Q: What is the target?

A: An RNA-binding S4 domain-containing protein from Negativicutes, possibly just one domain of it. The binder is a nanobody.

Q: The target sequence is: MEDIAISTPSINLDQLLKWAGIIDTGGQIIPMLEDSMIKLNGNVVSERRKKIYPGDVIEIDGVGKYKVIPE

The starting nanobody is: EVQLVESGGGLVQAGGSLRLSCVASGITLGDFLQAWYRQPPGNERDWVATIYGDIILYADSVKGRFTVSRDNAKNTLYLQMNSLEPEDTATYYCWDRRNNIWGQGTLVTVSS

Predicted starting complex, target first:
Amino acid sequence: MEDIAISTPSINLDQLLKWAGIIDTGGQIIPMLEDSMIKLNGNVVSERRKKIYPGDVIEIDGVGKYKVIPE
Amino acid sequence: EVQLVESGGGLVQAGGSLRLSCVASGITLGDFLQAWYRQPPGNERDWVATIYGDIILYADSVKGRFTVSRDNAKNTLYLQMNSLEPEDTATYYCWDRRNNIWGQGTLVTVSS
Repeated sequence: MEDIAISTPSINLDQLLKWAGIIDTGGQIIPMLEDSMIKLNGNVVSERRKKIYPGDVIEIDGVGKYKVIPE
Repeated sequence: EVQLVESGGGLVQAGGSLRLSCVASGITLGDFLQAWYRQPPGNERDWVATIYGDIILYADSVKGRFTVSRDNAKNTLYLQMNSLEPEDTATYYCWDRRNNIWGQGTLVTVSS
């Protein structure tokens, strides 16, 4: 499980994945969400702009598992 | 019998190219999600690339050098690796999400 450090109190899910270099554009998340590829704390997430906080765990099918941490 | 079999690994000099194949049997790759991972000697398995439908994602370390493709007529997933560097040395694995199966791996060694 890898860590993603954020310097803000929260970040939108699409911005997080772009910040981490997992996706190139925010819009790439849309088909990933439609295919239930992404879990937040063990639950499938469907919102592109879901707020993500330090301590949250993101799992992306066919990519990896990430823990969001403060900078 | 359901399996994925990688091939095409070998020894190559830095700057060289290799094309890896992952042939599926007992399942159909289709437009579903498959991925390439790699495990450097003595290290954990790292994500390389993912393909599903029209979406292709790459790890930052391989962007611009590696290309994933899939030939559904041959039920085969490919990884074209160009501009290889010694840090690309690893055993490469393919993975199918739908059936949660891995191939046995194919070793790529990049010498300087």

Where is the site?

A: It spans the target's helical Q28, P31, M32 and D35, loop residues including G21 to D24, M37, D61 and G62, and V63 on a strand. Nanobody numbering is sequential, without an antibody scheme. All structures and outcomes here come from computation, not measurement. Each round is compared with the reference, the best design so far.

Q: Binder I56, in CDR2, grazes target Q28. How would I56L change predicted engagement?

A: It leaves it about the same, so the start remains the reference. Leucine makes no lasting contact, but there was little to lose.

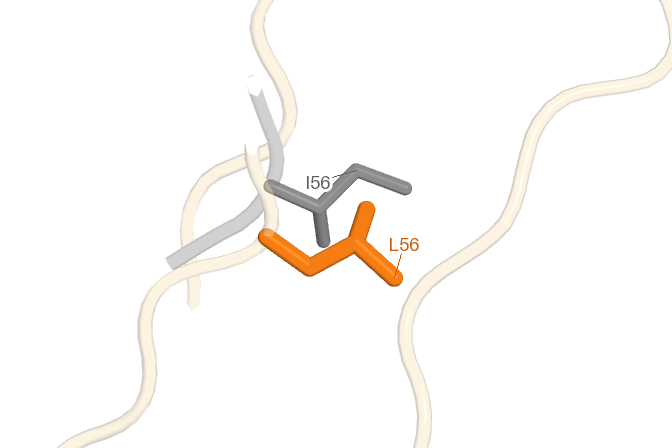
The I56L swap, with no target residue near enough to draw; close-ups show old side chains in gray, new ones in orange and target residues in blue. Throughout, dashed lines are the polar contacts of just the one model drawn; the text goes by what most predictions agree on, which may be fewer bonds.

Q: In the binder, CDR1's L33 rests on target M37, while CDR2's L57 meets target I23 and M32 and its Y58 brushes target G21. With L33Y, L57I and Y58E together, does the modelled hold differ?

A: Yes, it loosens greatly, and no reliable placement emerges. This round cannot separate the swaps' effects.

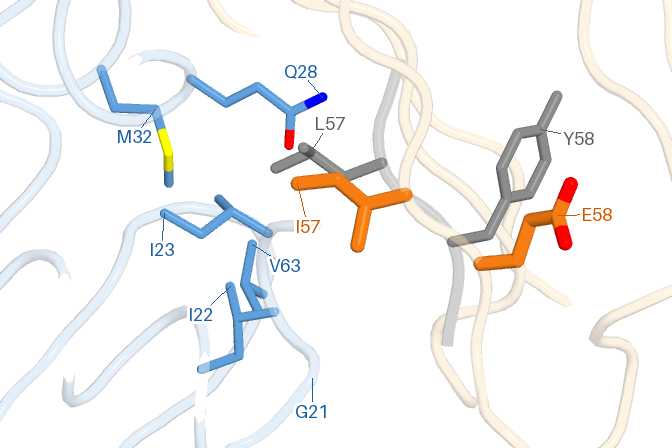
L57I and Y58E near target G21, I23 and M32.

Q: Binder I55, in CDR2, leans on target P31. Can I order I55V without expecting to lose binding?

A: No, predicted binding drops sharply, leaving no dependable model of the complex. The shorter valine may not reach the target helix.

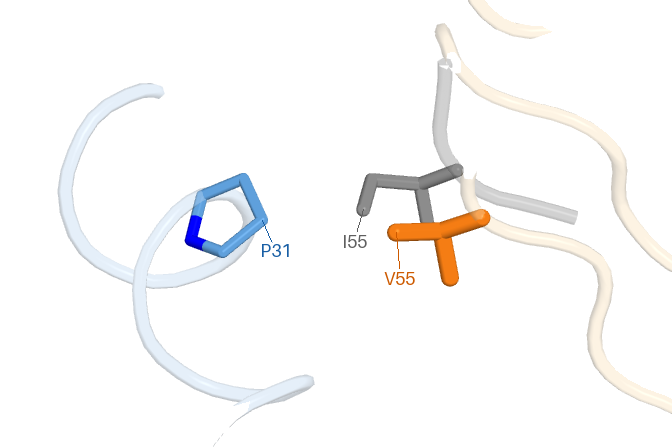
I55V beside target P31.

Q: Binder L33 lies against target M37. Is predicted binding lower or higher after L33F?

A: Much lower, with the binder's position uncertain. Phenylalanine is still hydrophobic, so its rigid bulk is the likely difficulty.

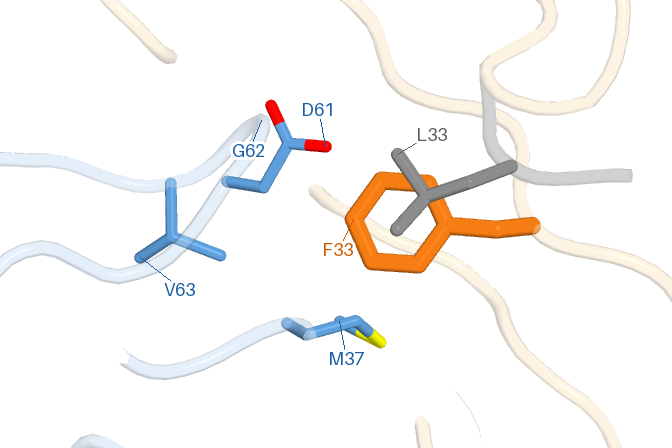
L33F with target M37, D61, G62 and V63.

Q: Binder F32, in CDR1, has no lasting target contact. Tell me if F32G compromises predicted binding.

A: It doesn't; it strengthens it, and this becomes the reference. Glycine makes no lasting contact either, and binder Y52 leaves target P31, so contacts don't explain the gain. Perhaps a more flexible loop settles more easily.

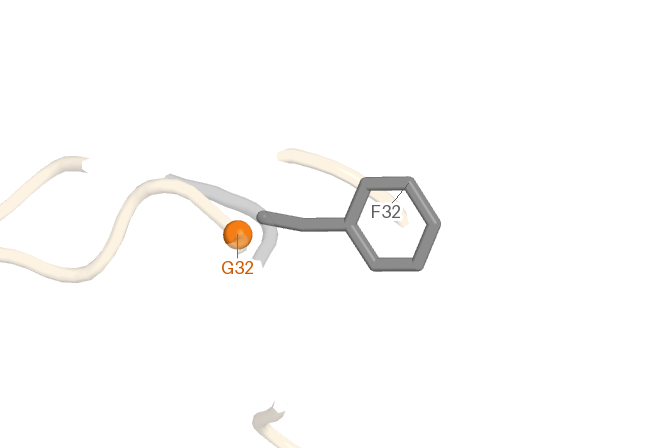
F32G, with no target residue close enough to show.

Q: Binder I55 contacts target P31. What affinity change is expected for I55L?

A: A large increase, so it joins F32G in the reference. Leucine touches target Q28 and M32 as well as P31. It branches farther from the backbone than isoleucine, which probably helps it spread over this largely nonpolar helix face.

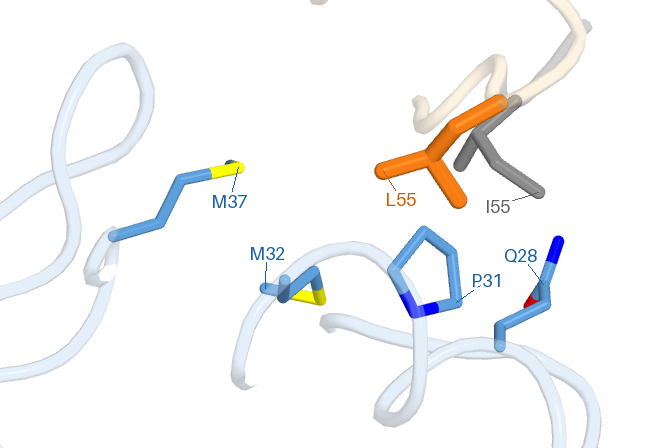
I55L with target Q28, P31, M32 and M37.

Q: Binder N100, in CDR3, makes no persistent contact. How would N100D change modelled engagement?

A: Hardly at all, and it is not kept. Aspartate also stays clear of the target, so its charge probably matters little.

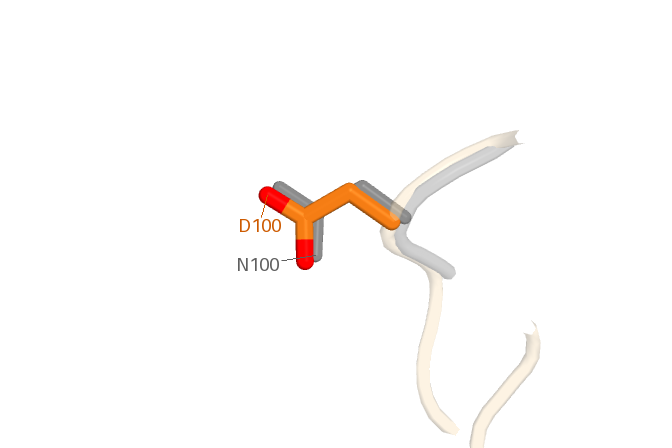
N100D, with no target residue in drawing range.

Q: Binder I56 still skims target Q28. With I56L on the current reference, is the predicted hold any different?

A: Not really, so I56 stays. Leucine skims Q28 too, and binder L55 slips off target P31 at no evident cost.

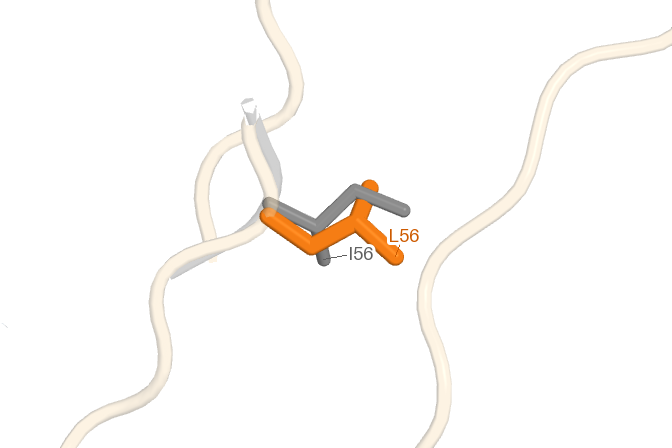
I56L, shown without target residues because none is near enough.

Q: Binder Y52, in CDR2, hydrogen-bonds to target D35 and touches M37. Binder L55 covers target Q28, P31 and M32, and CDR3's W95 lies over target G62. Can I order Y52R, L55F and W95L together and expect to keep binding?

A: No, binding is predicted to fall steeply, and no trustworthy arrangement appears. Any of these swaps could be responsible.

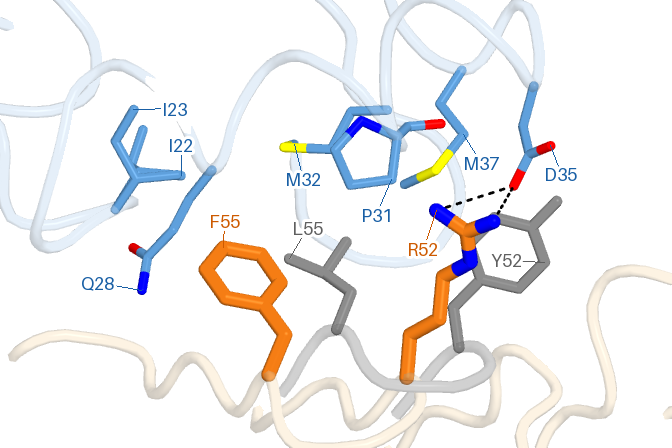
L55F and Y52R near target Q28, P31, M32, D35 and M37.

Q: Binder L57 nestles against target I23 and M32. Is computed binding lower or higher after L57Y?

A: Far lower. Tyrosine instead touches target I22 and V63 and hydrogen-bonds to I22's backbone. Despite some gains elsewhere, binder L33 leaves target M37, binder A35 leaves target G62, and framework Y37 loses its bond to target V63's backbone. The ring probably fits poorly in leucine's hydrophobic niche.

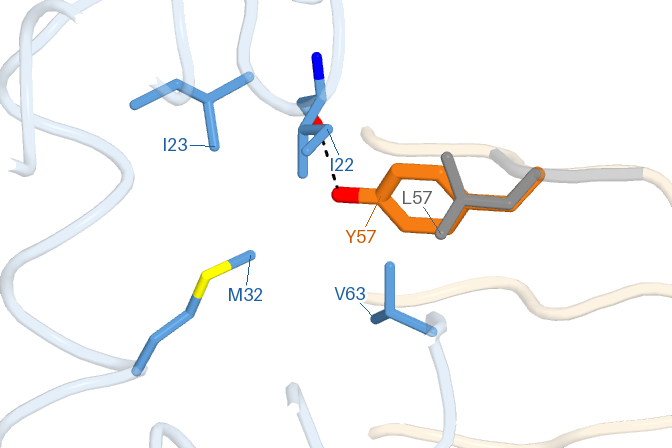
L57Y with target I22, I23, M32 and V63, the old binder overlaid on the new pose.

Q: Binder L55 sits against target Q28, P31 and M32. Does L55P compromise modelled binding?

A: Yes, severely. Proline keeps only Q28, and binder L57 loses target I23. Proline's short ring probably cannot cover the helix, and may distort CDR2.

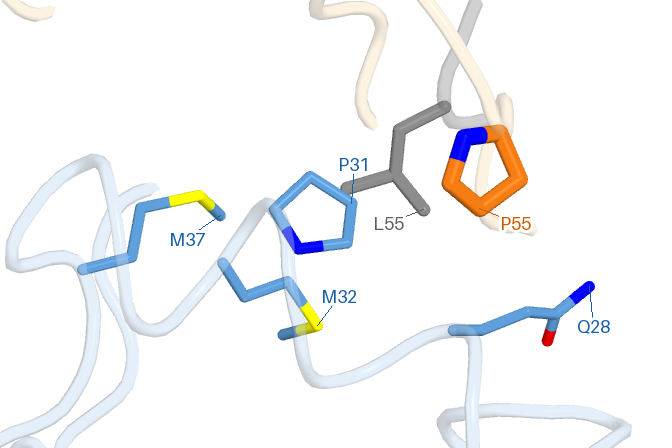
L55P facing target Q28, P31, M32 and M37.

Q: Binder I56 has only that glancing contact with target Q28. What is the expected affinity change for I56G?

A: A large decrease. Glycine makes no stable contact, and binder Y52 replaces L55 at target P31, which explains little. Since leucine is tolerated here, a substantial side chain may support CDR2's shape.

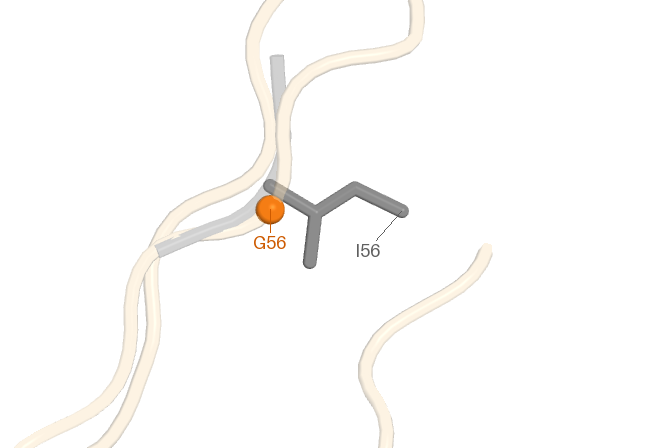
I56G, with no target residue close enough to appear.

Q: Binder L33 touches target M37. How would L33Y alone change predicted engagement?

A: It weakens it greatly. Tyrosine keeps M37 and hydrogen-bonds to target D61's backbone. But binder A35 leaves target G62, and binder W47 and Y37 lose their backbone partners, target G62 and V63. As with phenylalanine, the ring seems too bulky, perhaps prying the framework away.

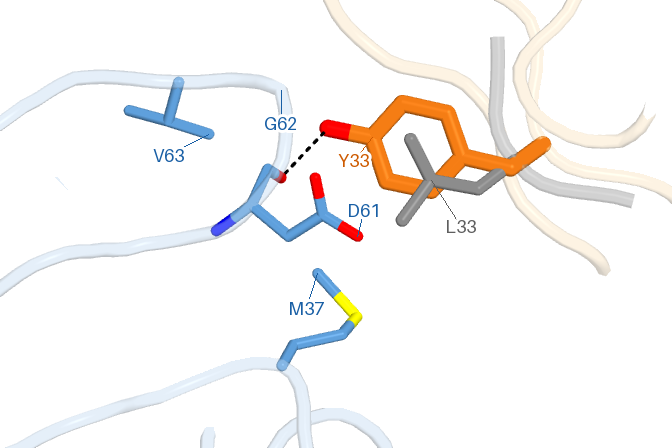
L33Y alongside target M37, D61, G62 and V63.

Q: Binder I56 grazes target Q28, binder L57 meets target I23 and M32, and CDR3's R97 forms salt bridges with target D35 and D61. With I56Q, L57W and R97H, does the modelled hold change?

A: Yes, it becomes far weaker, with no convincing bound position. Histidine is short and mostly neutral, and tryptophan bulky, but neither can be singled out.

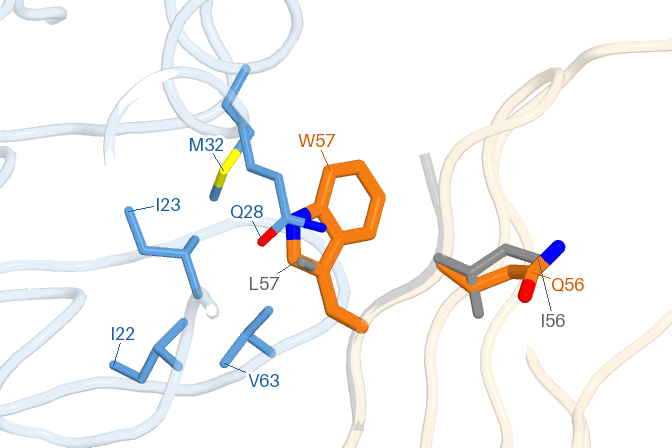
L57W and I56Q near target I23, Q28 and M32, the variant superimposed on the earlier design's pose.

Q: Binder T50, in CDR2, hydrogen-bonds to target G62's backbone. Can I order T50K with no expected loss of binding?

A: No, predicted binding drops heavily. Lysine bonds to the backbone of target G62 and V63, but the binder shifts. Binder L33 loses target M37, A35 loses target G62, and Y37 loses its bond to target V63. The long side chain probably needs too much room.

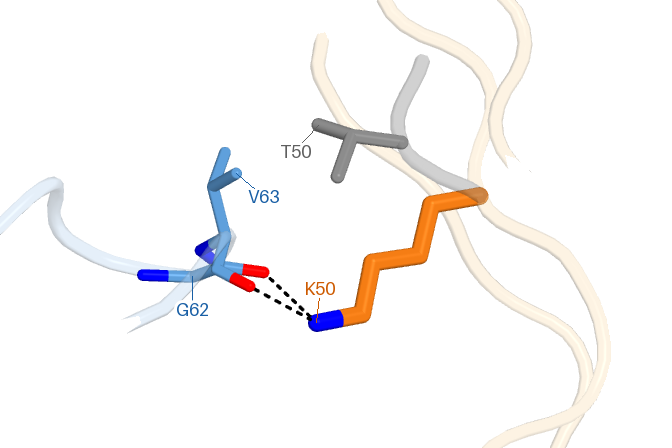
T50K next to target G62 and V63.

Q: Binder L57 rests between target I23 and M32. Is predicted binding lower or higher after L57D?

A: Much lower, and the binder cannot be placed reliably. Burying a charge against these nonpolar residues is probably costly. Together with L57Y, this suggests both size and hydrophobicity matter.

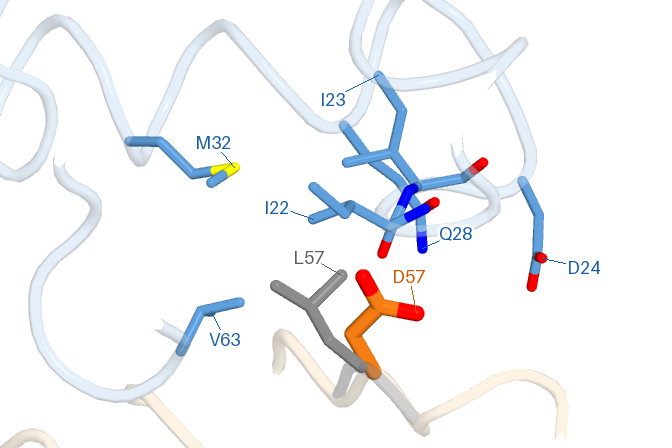
L57D near target I23, D24 and M32, the variant overlaid on the earlier design's pose.

Q: Binder Y52 hydrogen-bonds to target D35 and touches M37, while CDR3's N99 and N100 have no lasting contacts. Tell me if Y52K, N99A and N100D together compromise predicted binding.

A: They strengthen it, and all enter the reference. Lysine forms a salt bridge with target D35, while A99 and D100 stay off the target. Binder L33, T50 and L55 gain contact with target D61, G62 and M37, respectively. The charge pairing is a plausible cause, and N100D alone changed little, but nothing separates Y52K from N99A.

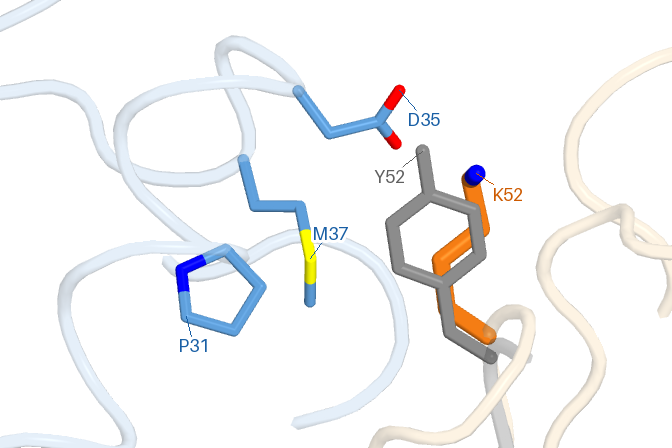
Y52K with target P31, D35 and M37.

Q: Binder L55 now touches target Q28, P31 and M37. What affinity change is expected for L55W?

A: A large decrease, so leucine stays. Tryptophan contacts target P31, M32 and M37, but binder L33 loses target D61, and binder D60 approaches target D24, another negative charge. The large ring may nudge the binder out of its fit.

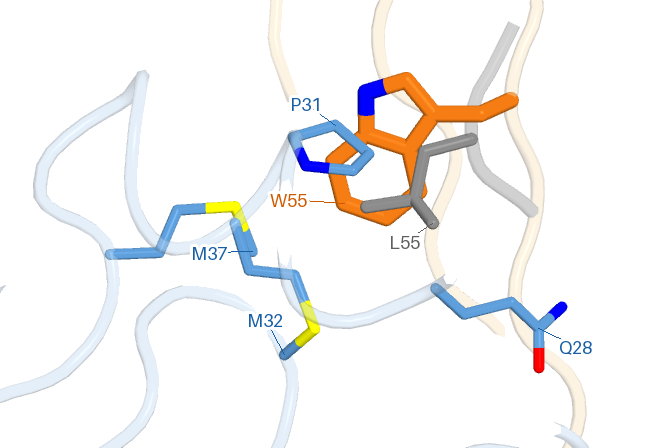
L55W among target Q28, P31, M32 and M37.

Q: Which design is best overall?

A: The one carrying F32G, Y52K, I55L, N99A and N100D, with a confidently modelled interface and far better predicted binding than the start.

Its sequence is: EVQLVESGGGLVQAGGSLRLSCVASGITLGDGLQAWYRQPPGNERDWVATIKGDLILYADSVKGRFTVSRDNAKNTLYLQMNSLEPEDTATYYCWDRRADIWGQGTLVTVSS

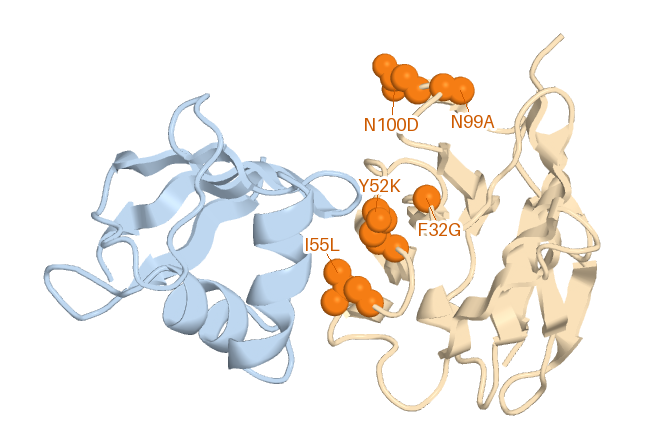
The final complex, with the target pale blue, the binder pale orange and side chains that differ from the start as orange spheres.

Q: What does this target want from a binder?

A: The predictions favor medium-sized aliphatic side chains on its nonpolar patches: binder L55 on target P31 and its neighbors, L57 on target I23 and M32, and L33 on target M37. Binder Y37, W47 and T50 hydrogen-bond to the target backbone at G62 and V63, with binder A35 and W95 close against G62.

In the best model, positive charges meet the target's aspartates: binder K52 pairs with D35, R97 with D35 and D61, and K63 with D24, though none is tested alone. Away from direct contact, the predictions favor glycine over phenylalanine at binder position 32, and isoleucine or leucine at 56.

They disfavor aromatic rings at binder positions 33, 55 and 57, valine or proline at 55, glycine at 56, aspartate at 57 and lysine at 50. A new hydrogen bond does not appear to repay disturbing the fit around target G62 and V63.